# Fitting an antibody Fv to tRNA 2-thiouridine synthesizing protein B

The binder covered a surface of Glaciecola tRNA 2-thiouridine synthesizing protein B made of short strands, a stretch of helix and several loops rich in charged side chains. All structures here were modelled, and every verdict on binding is a prediction drawn from them, with nothing measured.

Target sequence: MLIVFLGSEYQSIPSILPKVEIDKPHAVIIAQHGVYQLNNILQELDDRHDIVIHALKRDLQAAGLLANFAEHDRVNIIDFEEFVRLSTQHSPCITLQ

Starting Fv: VH: QVQLKQSDAELVKPGASVKISCKASGYTSSNPDIHWVKQKPEQGLDWIGYINLKKGKTKYNEKFKDKVTLTADKSSSTASMHLNSLTSEDSAVYFCKRDLNKYEYWGQGTTLTVSS VL: DILMTQSHKFMSTSVGDRVSITCKASQDVEFWLAWYQQKPGRSPKVLIYSVTLRSTGVPDRFTGSGSGTDFTLTISNVQSEDLTDYFCQQMYSYPHTFGVGTKLELK

Structure prediction before any mutation:
Amino acid sequence: MLIVFLGSEYQSIPSILPKVEIDKPHAVIIAQHGVYQLNNILQELDDRHDIVIHALKRDLQAAGLLANFAEHDRVNIIDFEEFVRLSTQHSPCITLQ
Amino acid sequence: QVQLKQSDAELVKPGASVKISCKASGYTSSNPDIHWVKQKPEQGLDWIGYINLKKGKTKYNEKFKDKVTLTADKSSSTASMHLNSLTSEDSAVYFCKRDLNKYEYWGQGTTLTVSS
Amino acid sequence: DILMTQSHKFMSTSVGDRVSITCKASQDVEFWLAWYQQKPGRSPKVLIYSVTLRSTGVPDRFTGSGSGTDFTLTISNVQSEDLTDYFCQQMYSYPHTFGVGTKLELK
């Protein structure tokens, strides 16, 4: 499952992911206003190492947050081309605004 | 900063048991799951299973379920793999590894030789 | 179990050439595929994860492509240090299976 998180308000990502499907990989892409919630999301997902976390570089840069996460071992910083590839290849894909 | 140090090479006789250890150091908020992989000299890699260093949760490849037992010592940050009833088919290099999304850390490998 | 097939166990190439190593999954693995390089006597090193994303420090000459069941690692401008073993691995479903590998040789 892929979750694209665009929202300015915090939401619980674990409540969306199927807990019974822990043997399957899941991914989250943090973009737009979602970058302001990245620390909260990392804390919420601290014990969910089965979830791969991506953040869109241009949105981190625009928010002045790129340096905060550039070397974070859990955040995969991706460009827009990579975002498009990931969002078209995962099933199901859910967008949270 | 993250390192995985494995125990030394082992030469053992058929029918014996062996323990291979993997000590994690430099750990921070990284993934606590330690995966184990088998590599025979002429073959690719076989995924054996994982153990969570913090919680002790395990997952095994069914192929290895009766051969392998994974244990963890949280106080020393050490995962161990126990192999029982050794045969020549168990002769291989064994790796521990840890996934950190865009990084992977591998131990140096432990060579197990089962010889009569 | 998901079978990962690398159709060529050996491939011959020359320094400066472009080579493509293929990997086929027996089931759709979406984007949950990685490529590894392994030099003799060493541990594997991840080159590519999520099909296309280069791991930190991996040169631009390594590119990954494909989706679903058919995946390719392309090495452009092959260097002498690239003449070693390459494996694919799927992380879509347990057990996380590997291809048997492709050895890239000088010729």

Binder residues carry HC or LC, for heavy or light chain, and unprefixed residues belong to the target. Numbering runs sequentially along each chain. Each round mutated the working design, the best one up to that point.

## The LC against the strands and helix

Round 1 tried HC S30D + LC W32K, which ranked far below the working design for predicted binding. No reliable complex emerged. HC S30 had hydrogen-bonded to D73, and LC W32 had rested against P25, H26, A27, V52 and H90. Setting acid against acid could have hurt, as could putting a charge on that largely nonpolar patch.

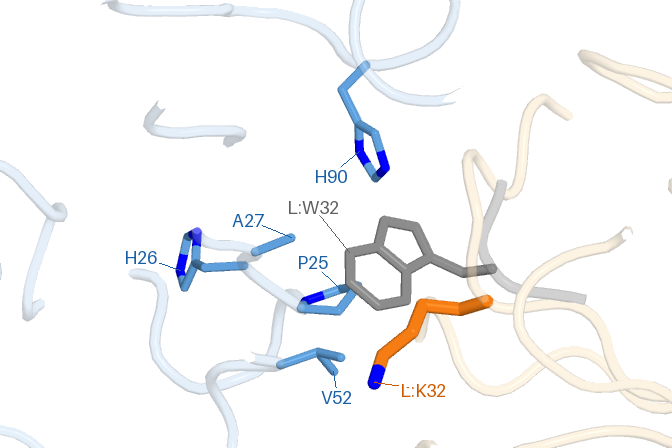
LC W32K, overlaid on the earlier pose near P25, H26, A27, V52 and H90, with the old side chain gray, the new one orange and target residues blue. Here and below, any dashes link polar atoms that lie close in one sampled model; the text follows the consensus of the predictions, so the two can differ.

In round 2, the call for LC E30M + LC W32H was that predicted binding went down. Methionine gave up the glutamate's hydrogen bond to H90, and the smaller histidine ring kept only P25 from the tryptophan's footprint. New hydrogen bonds elsewhere apparently did not compensate.

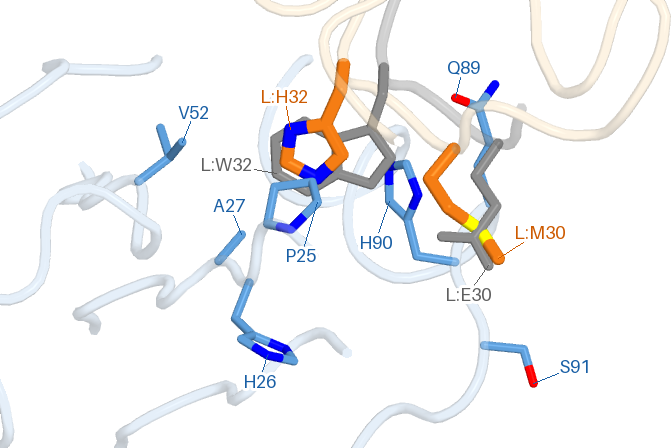
LC E30M + LC W32H near P25, H26, A27, V52 and H90.

The thing to know about round 3's LC V51T is that it strengthened the modelled interaction, and it was carried forward. Neither valine nor the similarly shaped threonine touched the target steadily. Nearby, LC L53 reached L86 while LC F31 left L86 and H90. The contacts offered no clear explanation, though the hydroxyl may have influenced the shape of CDR-L2.

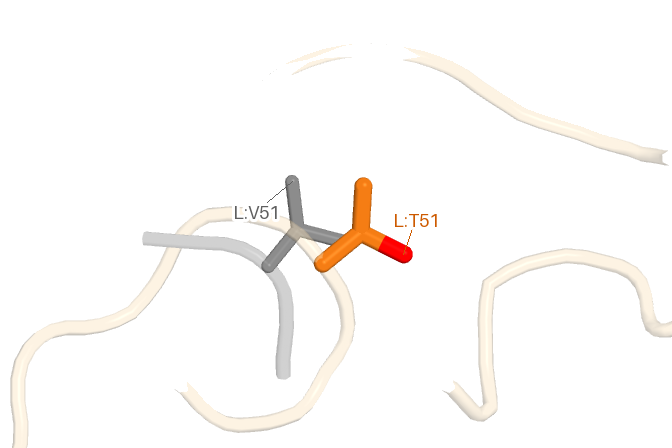
LC V51T, with no target residue close enough to draw.

With round 4's LC F31D + LC S50T, predicted affinity rose above the working design's, and both were kept. The phenylalanine had leaned on Q89. Aspartate preserved that contact, formed a salt bridge with R85 and hydrogen-bonded to H90, a natural fit for this polar, basic spot. LC T50 bonded to R85 through its own backbone, where serine had only grazed the target. The two contributions were not separated.

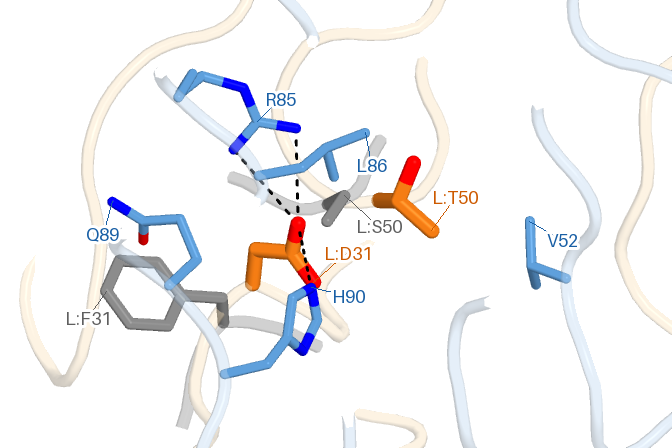
LC F31D + LC S50T beside R85, L86, Q89 and H90.

## The HC along the acidic loops

Benchmarked against the working design, round 5's HC P32Y + HC Y103R + LC T50S ranked higher for predicted binding and replaced it. HC Y103 had simply lain against D73, whereas arginine formed salt bridges with E71 and D73. HC Y32 only brushed H49, as proline had, and the restored LC S50 kept the backbone bond to R85. HC N31 also gained bonds to D46 and D47. Charge pairing was a plausible explanation, although the arginine was not tested alone.

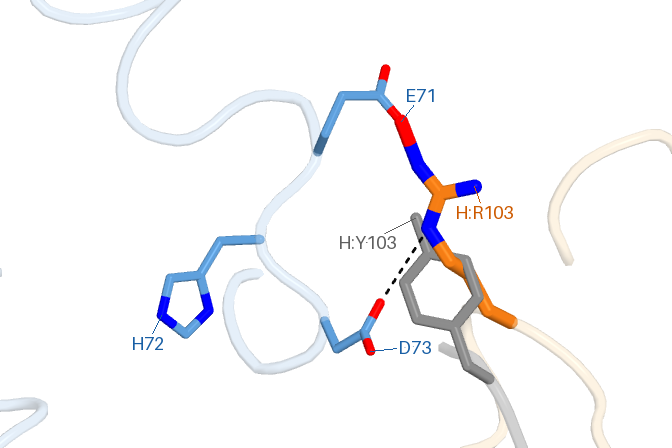
HC Y103R beside E71, H72 and D73.

For round 6's HC N31Y + HC L100K + LC D31A, the computed call was weaker binding. Tyrosine traded the asparagine's hydrogen bonds with D46, D47 and H49 for plain contact with D46, H49 and R74. Lysine lost the leucine's contact with D73, and alanine could not bond to R85 or H90. The binder also moved, pulling HC K102 off the backbone of A70, H72 and V75.

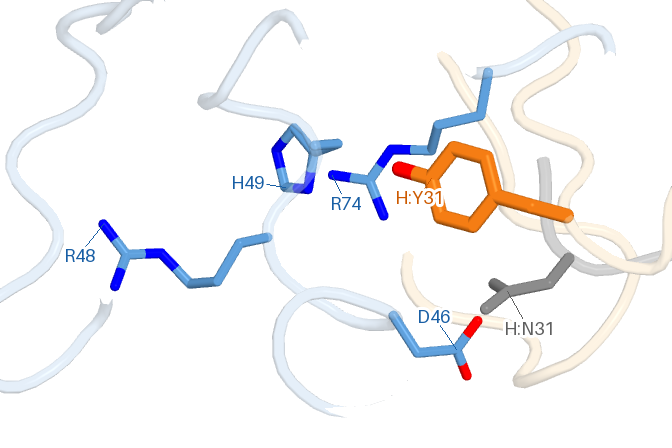
HC N31Y near D46, R48, H49 and R74, with the old binder overlaid on the new pose.

## The LC around K24 and E82

Round 7's LC S93E left the predicted interaction essentially unchanged and was not adopted. A hydrogen bond to K24 became a salt bridge. Charged groups pay to shed their water, which may have cancelled the extra attraction.

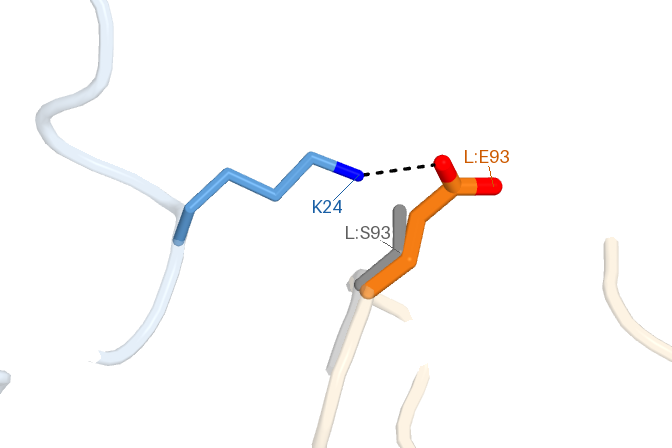
LC S93E beside K24.

In round 8, the expected affinity of LC T52S + LC L53I sank below the working design's. Serine kept the threonine's bonds to E82 and R85, and isoleucine met E82 as leucine had. More distantly, HC K102 lost its bond to the H72 backbone. The local contacts did not explain the drop.

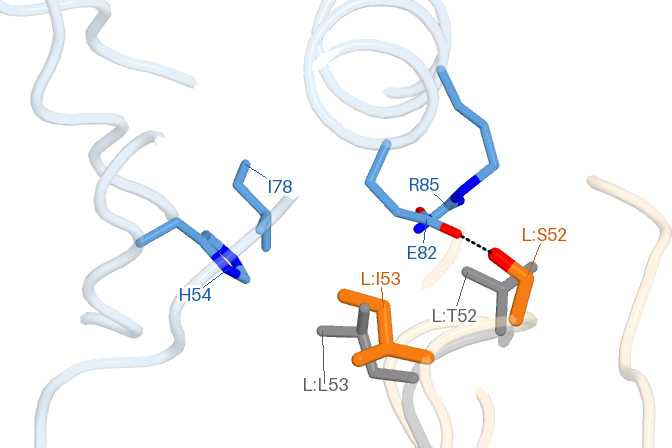
LC T52S + LC L53I near H54, I78, E82 and R85.

Round 9's HC R103E + LC E30F + LC Y92D ranked far lower for predicted binding, with no trustworthy placement on the target. The mutations removed the salt bridges to E71 and D73, a hydrogen bond to H90 and the ring lying against K24 and P25. Repulsion between HC E103 and the target's acids was a likely contributor.

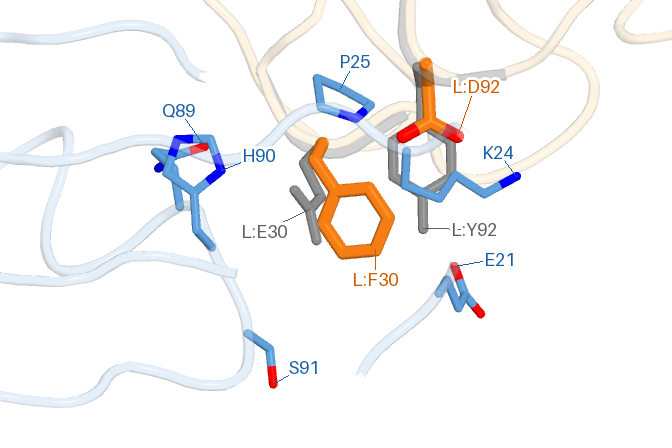
LC E30F + LC Y92D, overlaid on the earlier pose near K24, P25 and H90.

The prediction for round 10's HC L100P + LC S93G was that binding went down. Proline lost the leucine's contact with D73, and glycine had no hydroxyl to offer K24. Both substitutions also alter backbone flexibility, so loop shape may have mattered too.

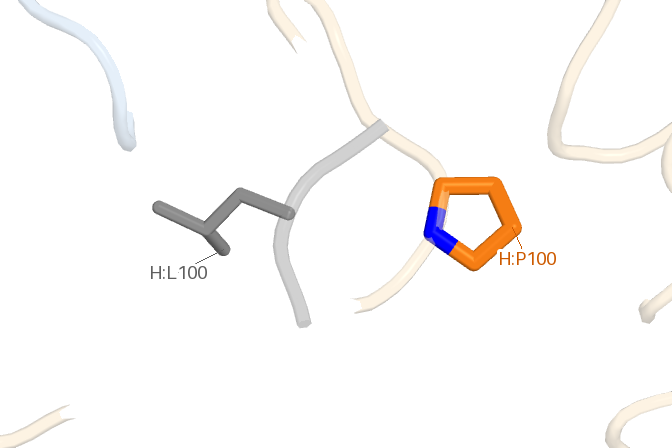
HC L100P, with the old binder overlaid on the new pose and no target residue close enough to draw.

Round 11's LC L53A weakened the modelled interaction. Alanine no longer reached E82, LC T52 lost its bond to that residue, and HC K102 let go of H72. Read alongside the isoleucine variant, this suggested that the leucine's length, and perhaps its shape, helped seat the loop.

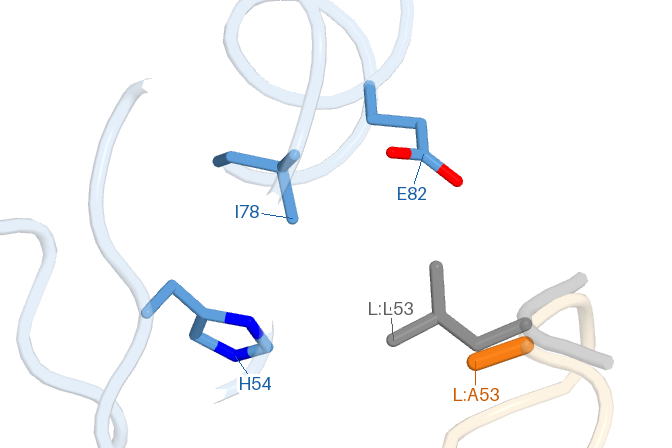
LC L53A near H54, I78 and E82.

## The H49 loop and the R85 helix

With round 12's HC N52S + LC D31H, predicted affinity fell far below the working design's. HC N52 had only skimmed H49, and serine made no lasting contact. Histidine kept Q89 but lost the aspartate's links to R85 and H90. As in round 6, the binder moved and HC K102 changed backbone partners, suggesting that LC D31 helped hold the whole Fv in position.

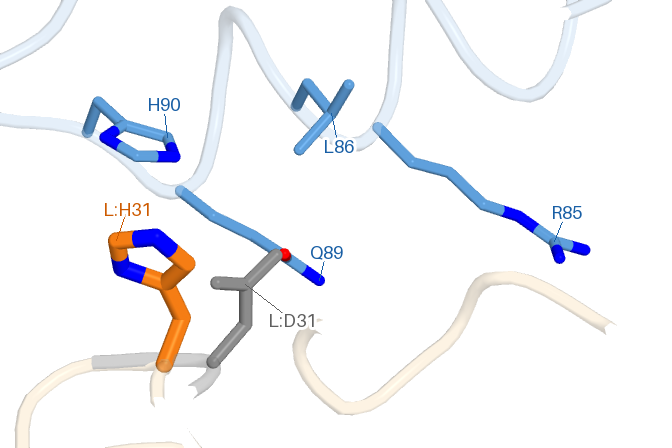
LC D31H beside R85, L86, Q89 and H90.

Against the working design, round 13's HC D33S + HC R98H + LC T52N ranked lower for computed binding. Serine dropped the aspartate's hydrogen bond to H49, and the shorter, mostly neutral histidine lost the arginine's salt bridge with D73. Asparagine still bonded to E82 and R85 but no longer nestled against R85. HC N31 lost bonds as well, so the cause could not be narrowed down.

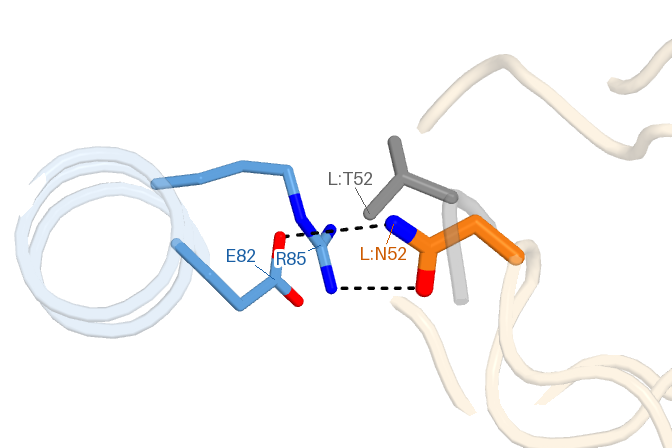
LC T52N beside E82 and R85.

In round 14, the call for HC K55Q + LC Y92N was that predicted binding stayed flat, and the working design remained. Glutamine turned the salt bridge with D47 into a hydrogen bond. Asparagine swapped the ring's contact with K24 and P25 for a hydrogen bond to K24, which also gained LC E30 as a partner and lost LC S93. These exchanges seemed to balance.

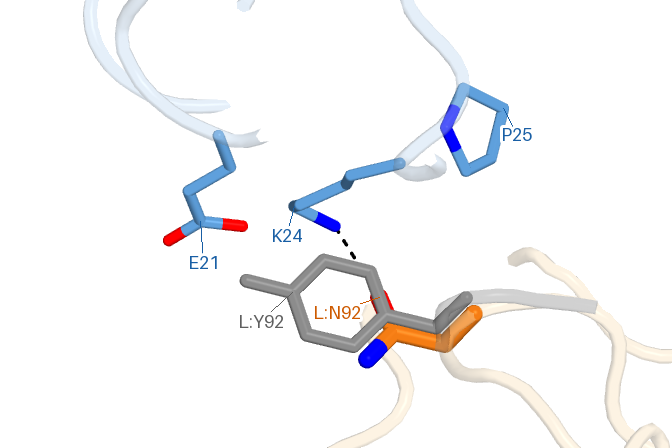
LC Y92N near E21, K24 and P25.

Round 15's LC W32V + LC T52Y greatly weakened the predicted interaction, leaving no dependable model of the complex. Valine was presumably too small to cover the tryptophan's patch, and tyrosine may have been too bulky for the threonine's place by E82 and R85.

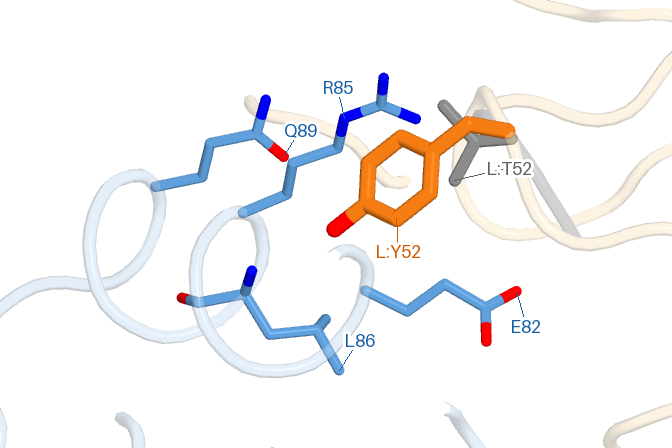
LC T52Y, overlaid near E82, R85, L86 and Q89.

In round 16, expected affinity slipped below the working design's with LC T51A. Threonine had only grazed R85, yet with alanine both LC D31 and LC S50 lost their bonds to that arginine. Since valine had also fared worse, threonine's hydroxyl may have helped organize its neighbours.

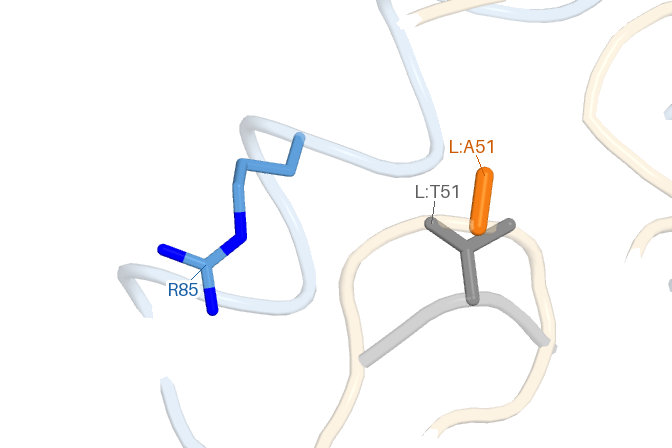
LC T51A near R85.

## The HC at D23, H49 and the A70 loop

Round 17's HC D33T + HC K59Y + HC K102A ranked far lower for predicted binding. Threonine touched H49 without hydrogen-bonding to it, and tyrosine lost the salt bridge to D23. Alanine contacted N76 but lacked the long, charged arm that had bonded to the backbone of A70, H72 and V75. LC Y49 also left N76, and new HC bonds to D46 and D73 evidently fell short.

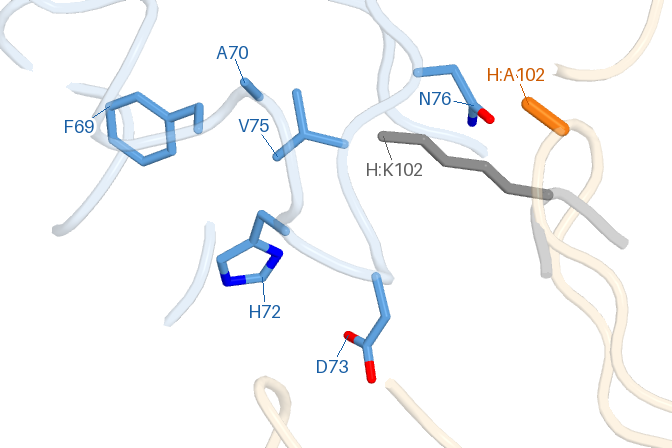
HC K102A near A70, H72, D73, V75 and N76.

## What the target wants from a binder

The best design came from round 5 and was predicted to bind far better than the start, with a confidently modelled interface. It carried HC P32Y + HC Y103R + LC F31D + LC V51T.

Final Fv: VH: QVQLKQSDAELVKPGASVKISCKASGYTSSNYDIHWVKQKPEQGLDWIGYINLKKGKTKYNEKFKDKVTLTADKSSSTASMHLNSLTSEDSAVYFCKRDLNKREYWGQGTTLTVSS VL: DILMTQSHKFMSTSVGDRVSITCKASQDVEDWLAWYQQKPGRSPKVLIYSTTLRSTGVPDRFTGSGSGTDFTLTISNVQSEDLTDYFCQQMYSYPHTFGVGTKLELK

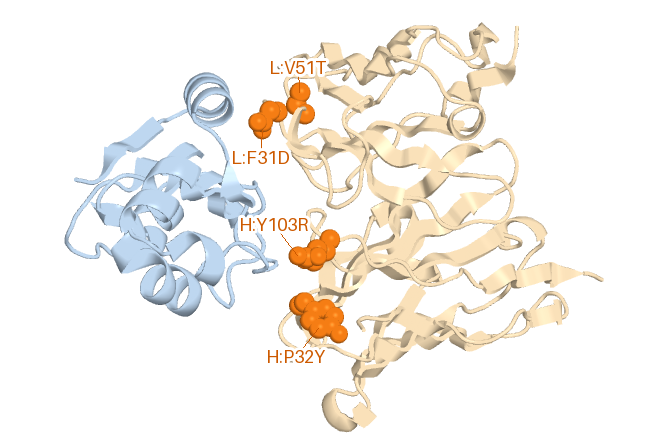
The final complex, with the target pale blue, the binder pale orange and side chains that differ from the start as orange spheres.

On the HC, the predictions favored positive side chains facing the acidic loops: HC R98 at D73, HC R103 at E71 and D73, HC K59 at D23, and HC K102 against the target's backbone. Short polar residues, HC N31 and HC D33, suited the loop around H49.

On the LC, they favored a large aromatic at LC W32 and an acid at LC D31 facing R85 and H90. Beside the helix they preferred LC T51, LC T52 and LC L53. Only LC T51 and LC L53 of these were tested singly, so the other preferences are less certain.

HC K55, LC Y92 and LC S93 tolerated substitutes that kept a polar link to the target. The predictions argued against placing acids opposite E71 and D73, shrinking the tryptophan, removing the aspartate facing R85, or trimming CDR-L2 side chains merely because they made little direct contact.